Researcher: The target is the HPr family phosphocarrier protein from Thiopseudomonas alkaliphila.

Target sequence: MLTTQLTIVNQRGLHGRASMKFVELARRFPCEIQAGTSLEQLVDGKNILSLMLLAAAKGQQIVITAKGEAQQEAITALTELVEAGFYEEQ

Starting nanobody, numbered sequentially along the chain: EVQLQESGGGLVQAGGSLRLSCAASGSLFGAHVSGWYRQAPGKQREVVAVITDDGDTGYVDSVKGRFTISRDNAKNTVYLQMNSLKPEDTAVYYCNVQWLDDSGIEEWGKGTLVTVSS

The two are predicted to dock like this:
Amino acid sequence: MLTTQLTIVNQRGLHGRASMKFVELARRFPCEIQAGTSLEQLVDGKNILSLMLLAAAKGQQIVITAKGEAQQEAITALTELVEAGFYEEQ
Amino acid sequence: EVQLQESGGGLVQAGGSLRLSCAASGSLFGAHVSGWYRQAPGKQREVVAVITDDGDTGYVDSVKGRFTISRDNAKNTVYLQMNSLKPEDTAVYYCNVQWLDDSGIEEWGKGTLVTVSS
């Protein structure tokens, strides 16, 4: 299992469109992917409603875990997406 | 282009109920996610409840068991049933609809005020 902690950098944070970009990317990998504001409160990273409800705003940190096949590739790809601000205005 | 208009807000005593409606001026077809958000005085707008076009729902912990979101695609209307209201539920409530395709279209209503008195 791999874990990373990242800071939200886009103005709108983990709103619906950003959450969908996360979900679409996460669904490309076979591993279990979870995200949350802490390791104690992880949600399914392949479920858009769960992600939107995290309500992570610019400047807040999120935790992403990946467990299983292609877990490193998943973490790498999701890290790039988050650090790019979901390709939205920062 | 779809415009959203909320209704059903008002003043209610703690423990009371309100039903908010969000009427769209056009079809909500293809709108992947709809939701209710609220903004209390001096605070940032926060998500309250969300619903997908196929009926999956999600709620923040503070409203679970008290609020129910629903969507009537035939009427192009999103609802929020609010039961067991508390003073901390006082806020302006906003309807939101999002097309999560390449268009990236997102629409907000103008908001409806809910005041819960003790």
């Amino acid at each position: 299992m791999l874990t990373t902690q990242l800071t939200i950098v886009n103005q709108r944070g983990l709103h619906g469109r950003a959450s969908m970009k996360f979900v679409e990317l996460a669904r490309r990998f076979p591993c279990e992917i979870q995200a949350g504001t802490s390791l104690e409160q992880l949600v399914d990273g392949k479920n858009i409603l769960s992600l939107m409800l995290l309500a992570a705003a610019k400047g807040q940190q999120i935790v992403i875990t990946a467990k299983g096949e292609a877990q490193q590739e998943a973490i790498t790809a999701l890290t790039e997406l988050v650090e790019a601000g979901f390709y939205e205005e920062q | 282009e779809v415009q959203l208009q909320e209704s059903g807000g008002g003043l209610v005593q703690a423990g009371g109920s309100l039903r908010l409606s969000c009427a769209a001026s056009g079809s909500l077809f293809g709108a992947h996610v709809s939701g209710w958000y609220r903004q209390a005085p001096g605070k940032q707008r926060e998500v309250v409840a969300v619903i997908t076009d196929d009926g999956d729902t999600g709620y923040v912990d503070s409203v679970k068991g008290r609020f129910t979101i629903s969507r009537d695609n035939a009427k192009n209307t999103v609802y929020l049933q609010m039961n067991s209201l508390k003073p901390e539920d006082t806020a302006v409530y906003y309807c939101n609809v999002q097309w999560l395709d390449d268009s990236g279209i997102e629409e907000w209503g103008k908001g409806t005020l809910v005041t819960v008195s003790s």

Modeller: Every structure and outcome here is computed, and none comes from measurement.

Researcher: What does p.Thr52Ser do in the nanobody's CDR2?

Modeller: It gives a better predicted binder and is carried forward. Threonine rests against the target's Leu49, and serine keeps that contact with one methyl group less. The smaller side chain may fit more easily beside the leucine, though the contacts show no clear cause.

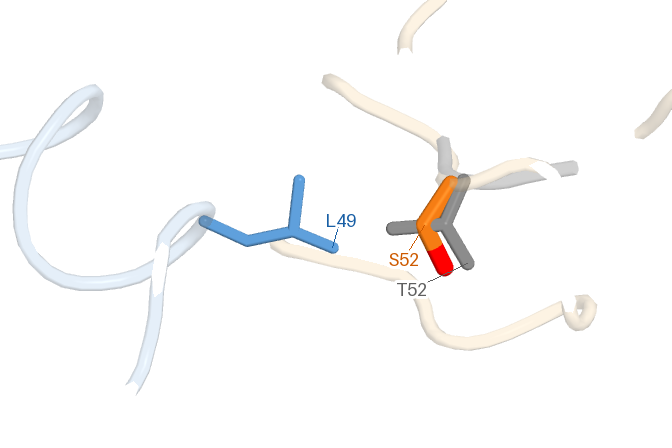
Close-up of p.Thr52Ser beside Leu49, with the old side chain in gray, the new one in orange and target residues in blue. The close-ups each come from a single predicted structure, whose polar contacts are dashed; only those that persist from model to model count as bonds in the text.

Researcher: With Ser52 in place, what about p.Val33Tyr in CDR1?

Modeller: This mutant is a far poorer predicted binder. Valine lies against the target's Leu49 and Met52. Tyrosine reaches Ile48 as well, and the binder's Gln98 gains a hydrogen bond to the target's Gly16 backbone, but Ser52 and Asp56 of CDR2 lose touch with Leu49. The ring probably crowds this hydrophobic patch and displaces its neighbours, so valine stays.

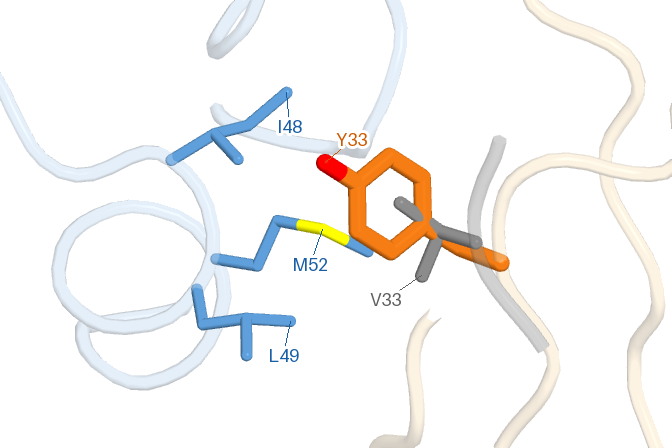
p.Val33Tyr with the target's Ile48, Leu49 and Met52.

Researcher: And p.Thr57Ala, in CDR2?

Modeller: It is predicted to be harmless, but brings no gain and is not kept. Threonine and alanine both only graze the target's Leu49, so little seems to depend on this side chain.

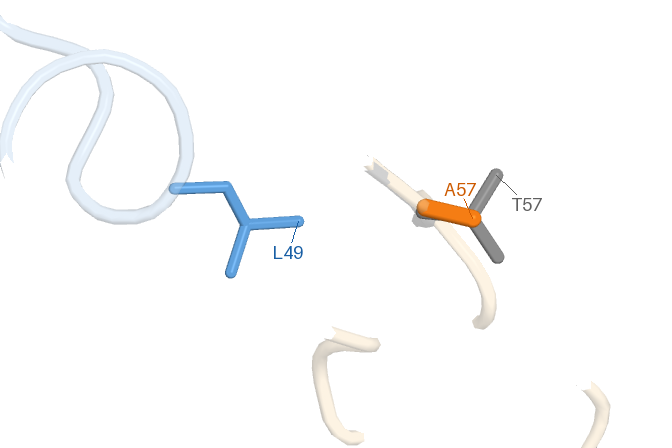
p.Thr57Ala near the target's Leu49.

Researcher: How does p.Phe29Ser in CDR1 fare?

Modeller: The prediction is about level with the best design so far, which keeps its phenylalanine. Neither residue makes lasting contact with the target. Over in CDR3, the backbone of Asp102 gains a hydrogen bond to the target's Arg17, without evident benefit.

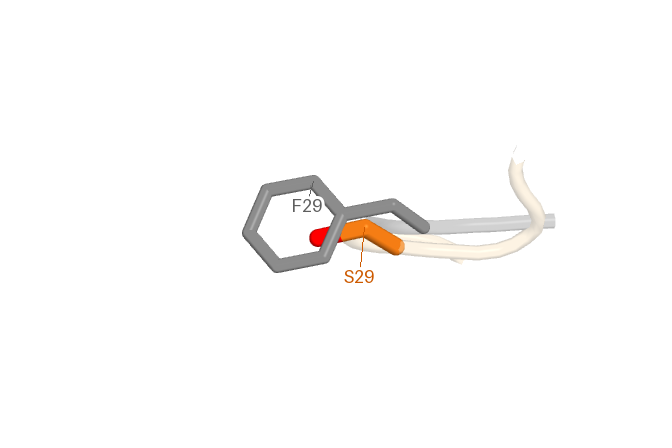
p.Phe29Ser, with no target residue close enough to draw.

Researcher: What happens with p.Ala31Ile, in the same loop?

Modeller: The mutation is predicted to be helpful, and it joins Ser52 in the best design so far. Neither alanine nor isoleucine contacts the target consistently, but CDR3 changes its grip. Gln98 gains a hydrogen bond to the target's Gly16 backbone, Leu100 trades packing against the target's Arg17 for a hydrogen bond from its own backbone, and Asp102 forms a salt bridge with that arginine. The effect looks indirect, perhaps because the larger side chain helps position the loops.

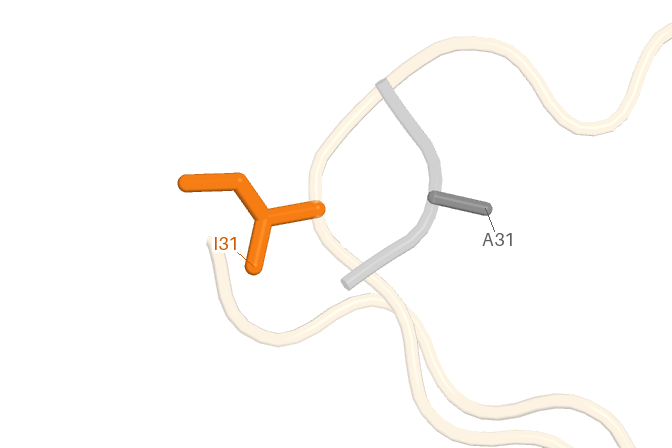
p.Ala31Ile, with no target residue within drawing range.

Researcher: On that background, what does p.Gly104Val do in CDR3?

Modeller: It is predicted to be very harmful. Glycine's backbone hydrogen-bonds to the target's Arg12, whereas valine leans on Arg17 instead. The binder also loses the bond from Gln98 to Gly16 and the salt bridge from Asp102 to Arg17. Glycine allows backbone shapes that branched residues resist, and the loop may need that freedom.

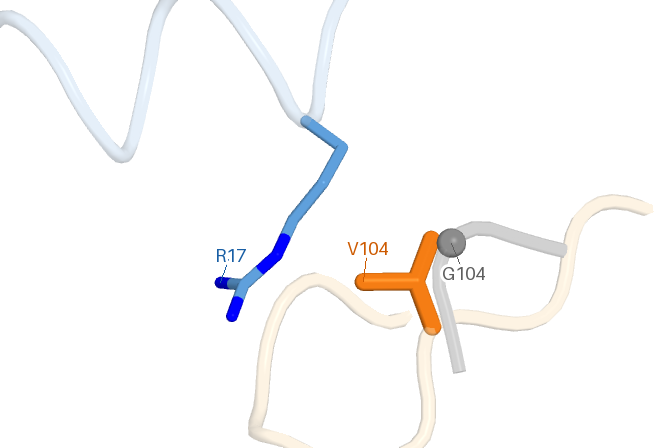
p.Gly104Val beside the target's Arg17.

Researcher: What about p.Asp101Trp, also in CDR3?

Modeller: The result is a much poorer predicted binder. Aspartate's backbone hydrogen-bonds to the target's Arg17, while tryptophan finds no stable partner. The binder's Gln98, Asp102 and Gly104 also lose their links to Gly16, Arg17 and Arg12, respectively. Such widespread loss suggests that aspartate helps hold the loop in shape.

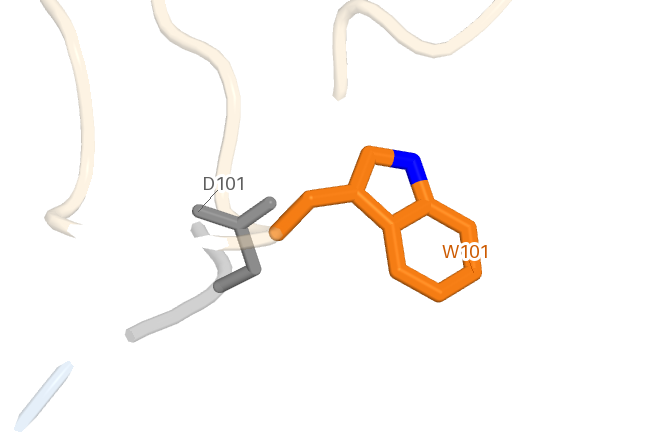
p.Asp101Trp, with the old binder overlaid on the new pose and no target residue near enough to draw.

Researcher: And p.Asp101Pro at the same position?

Modeller: That too is predicted to be severely harmful. Proline merely brushes the target's Met20 and Glu24, and the backbone bond to Arg17 disappears. The binder's Leu100 and Asp102 lose their polar links to Arg17, as does Gly104 to Arg12. Proline restricts the backbone, offering what seems to be another way to upset the loop.

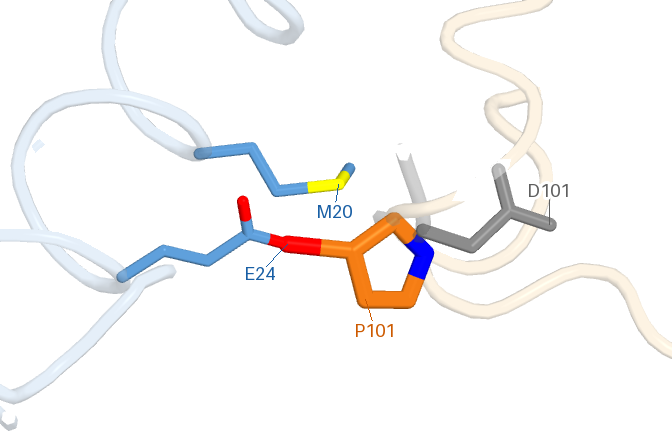
p.Asp101Pro with the target's Met20 and Glu24, the old binder overlaid on the new pose.

Researcher: How does p.Gly104Pro compare with the best design so far?

Modeller: It is a poorer predicted binder, though the drop is smaller than with valine. Proline also gives up the backbone bond to the target's Arg12 and settles against Arg17. The binder's His32 gains contact with Met20, and Leu100 with Arg17, but Gln98 loses its bond to Gly16. The added packing apparently cannot replace the hydrogen bonds.

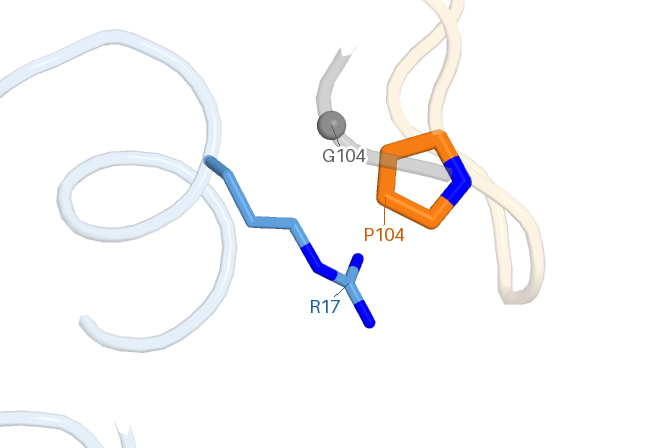
p.Gly104Pro next to the target's Arg17.

Researcher: What does p.Asp101Tyr give?

Modeller: A far poorer predicted binder. Like tryptophan, tyrosine loses the backbone bond to the target's Arg17 and makes no lasting contact, while the binder's Gln98, Asp102 and Gly104 lose their polar links. Aspartate's short, negative side chain may suit a loop lying near arginines better than any of these rings, although size and charge cannot be separated here.

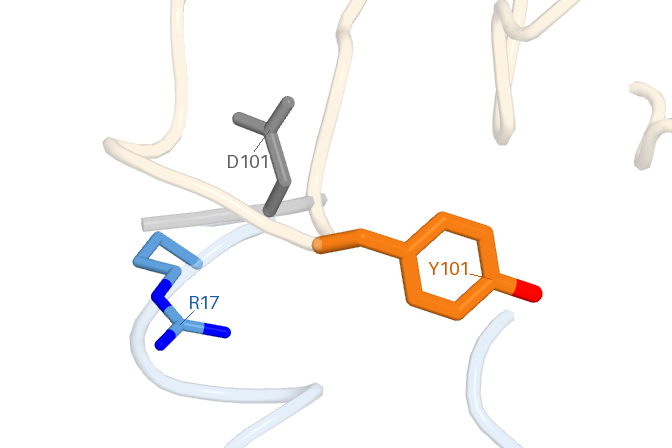
p.Asp101Tyr with the target's Arg17.

Researcher: And its neighbour, with p.Asp102Ala?

Modeller: The mutation is predicted to be strongly harmful. Aspartate forms a salt bridge with the target's Arg17, which the uncharged alanine hardly reaches. The binder's Gln98 and Gly104 also lose their bonds to Gly16 and Arg12, so the charge pair probably anchors the surrounding loop.

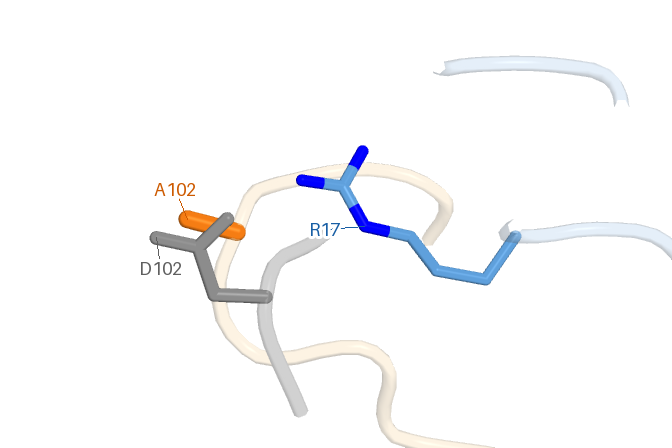
p.Asp102Ala near the target's Arg17.

Researcher: What comes of p.Gln98Met in CDR3?

Modeller: This is a much poorer predicted binder. Glutamine hydrogen-bonds to the target's Gly16 backbone. Methionine is similar in size and still touches Gly16, but lacks the amide for that bond. The binder's Leu100 loses contact with Gly16, and both Leu100 and Asp101 lose their backbone bonds to Arg17. The site appears to need a polar partner.

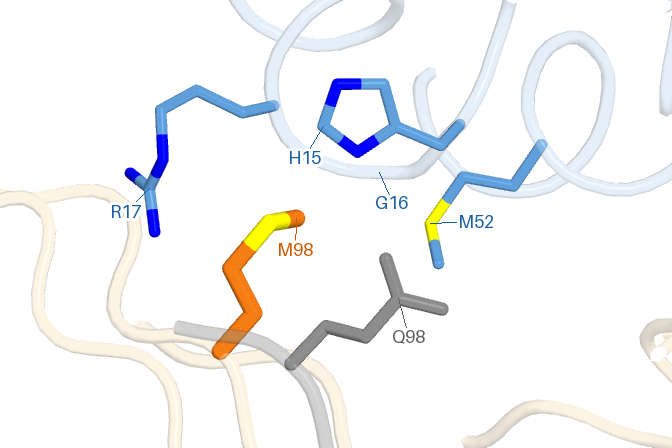
p.Gln98Met among the target's His15, Gly16, Arg17 and Met52.

Researcher: How about p.Leu100Trp, in the same loop?

Modeller: It is predicted to be highly harmful. Leucine nestles against the target's Gly16 and Met20, with its backbone bonded to Arg17. Tryptophan lies against Met20 and Ile48 instead. The binder's Val33 gains contact with Ile48, and Gln98 shifts its bond from Gly16 to the Arg17 backbone while still touching Gly16. Asp101 and Gly104 lose their backbone bonds to the target, suggesting that the ring is too bulky for the original fit.

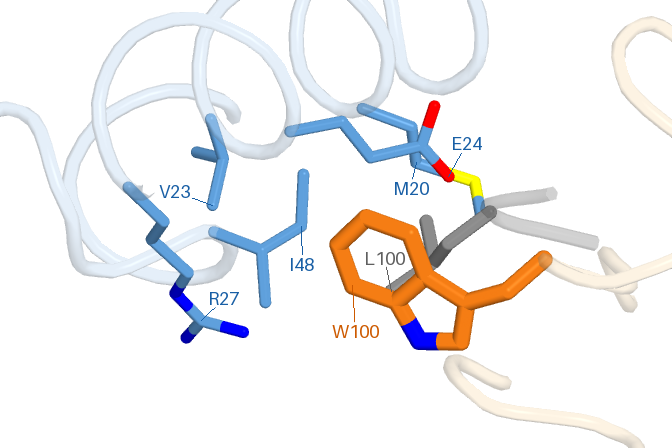
p.Leu100Trp with the target's Met20, Val23, Glu24, Arg27 and Ile48, the old binder overlaid on the new pose.

Researcher: Back in CDR2, what does p.Val50Met do?

Modeller: It is predicted to be harmless, without improving on valine, which stays. Both touch the target's Leu49 and Leu53, and methionine also reaches Met52. There seems to be room for a longer, flexible hydrophobic side chain, but no reward for it.

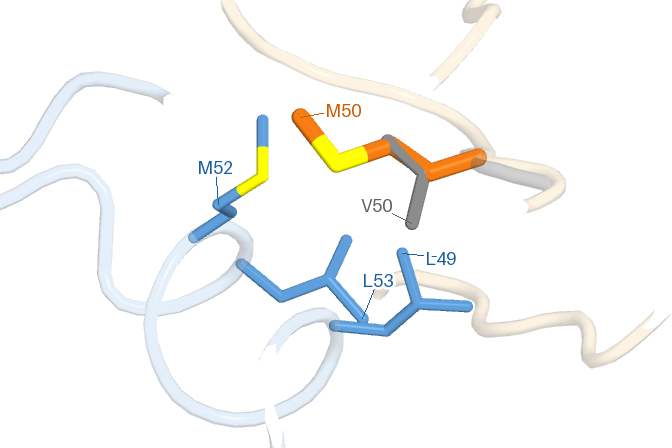
p.Val50Met with the target's Leu49, Met52 and Leu53.

Researcher: And p.Gly104Tyr in CDR3?

Modeller: The mutant is a poorer predicted binder. Tyrosine rests against the target's Arg17 and forfeits the backbone bond to Arg12. The binder's Gln98 loses its bond to Gly16, and Leu100 and Asp101 lose theirs to Arg17. Valine, proline and tyrosine all make the same exchange of Arg12 for Arg17, which suggests that having no side chain is useful here.

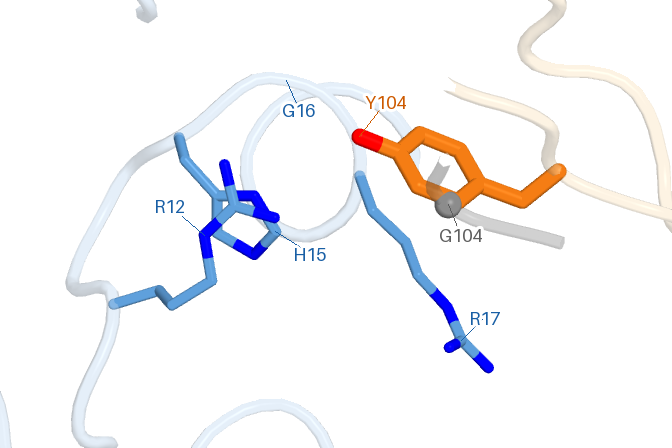
p.Gly104Tyr with the target's Arg12, His15, Gly16 and Arg17.

Researcher: What is the effect of p.Leu100Arg?

Modeller: It is predicted to be very harmful. Arginine leaves leucine's place at the target's Gly16, Arg17 and Met20 to form a salt bridge with Glu24, close to the like charge of Arg27. The binder's His32 and Val33 pick up Met20 and Ile48, but Asp101 and Gly104 lose their backbone bonds to the target. The new charge pair seems a poor trade for the hydrophobic fit.

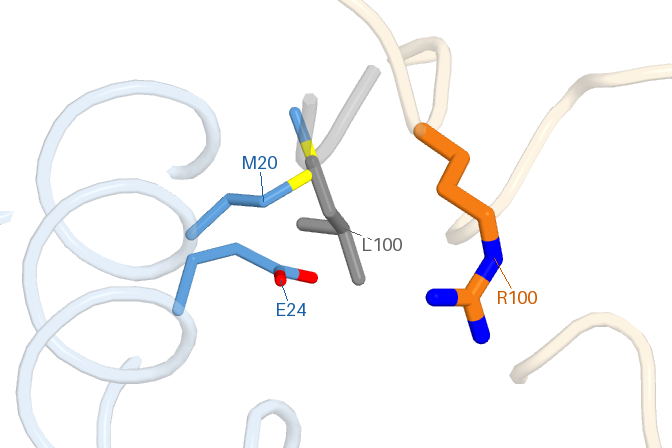
p.Leu100Arg with the target's Met20 and Glu24, the old binder overlaid on the new pose.

Researcher: And p.Leu100Ile?

Modeller: This one is predicted to be neutral, so leucine remains. Isoleucine keeps the contacts with the target's Gly16 and Met20 and the backbone bond to Arg17. Size and hydrophobicity appear to matter more than where the side chain branches.

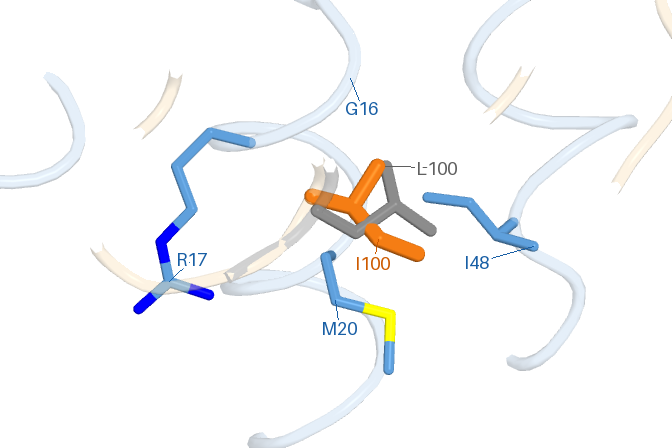
p.Leu100Ile with the target's Gly16, Arg17, Met20 and Ile48.

Researcher: What about p.Leu100Ala?

Modeller: Alanine makes a far poorer predicted binder. It only skims the target's Met20, losing the Gly16 contact and the backbone bond to Arg17. The binder's His32 gains contact with Met20, but a methyl group is probably too small to fill leucine's space.

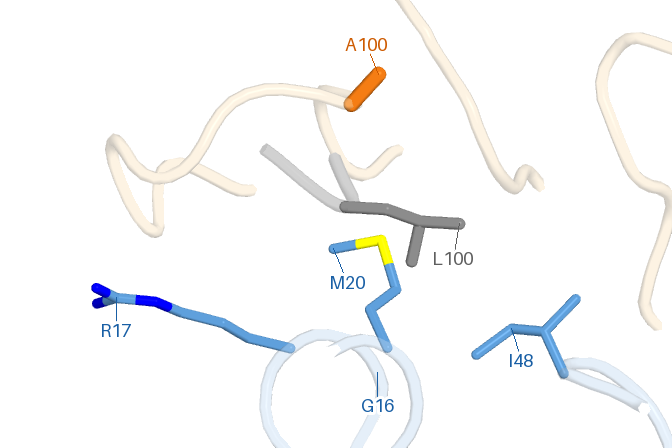
p.Leu100Ala with the target's Gly16, Arg17, Met20 and Ile48.

Researcher: Which design is best overall?

Modeller: The one carrying p.Ala31Ile + p.Thr52Ser. It is a far better predicted binder than the starting nanobody, and its interface is modelled with confidence.

Its sequence: EVQLQESGGGLVQAGGSLRLSCAASGSLFGIHVSGWYRQAPGKQREVVAVISDDGDTGYVDSVKGRFTISRDNAKNTVYLQMNSLKPEDTAVYYCNVQWLDDSGIEEWGKGTLVTVSS

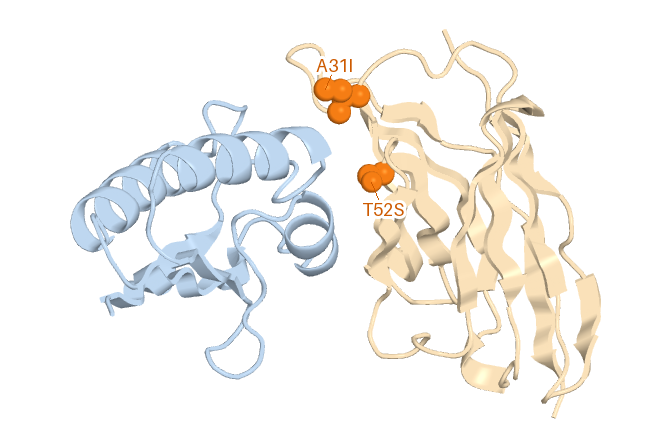
The whole final complex, with the target in pale blue, the binder in pale orange and side chains that differ from the start as orange spheres.

Researcher: What does this target want from a binder?

Modeller: The predictions favor hydrophobic cover for the target's helical Leu49, Met52 and Leu53, supplied by the binder's Val33, framework Val47 and Val50, with a small Ser52 alongside. Methionine is tolerated at position 50, but tyrosine at 33 is best avoided.

They also favor a closely fitted, largely polar CDR3. Gln98 offers an amide to the target's Gly16 backbone, and leucine or isoleucine at 100 fits against Gly16 and Met20. The backbones of Leu100 and Asp101 bond to the target's Arg17, and that of Gly104 to Arg12, while the acidic Asp102 and Glu106 pair with Arg17 and Arg12, respectively. Isoleucine at binder position 31 seems to support this arrangement indirectly.

In the binder, the predictions argue against removing the amide at 98 or the charge at 102, placing a very large, tiny or positive residue at 100, putting an aromatic residue or proline at 101, and adding a side chain at 104.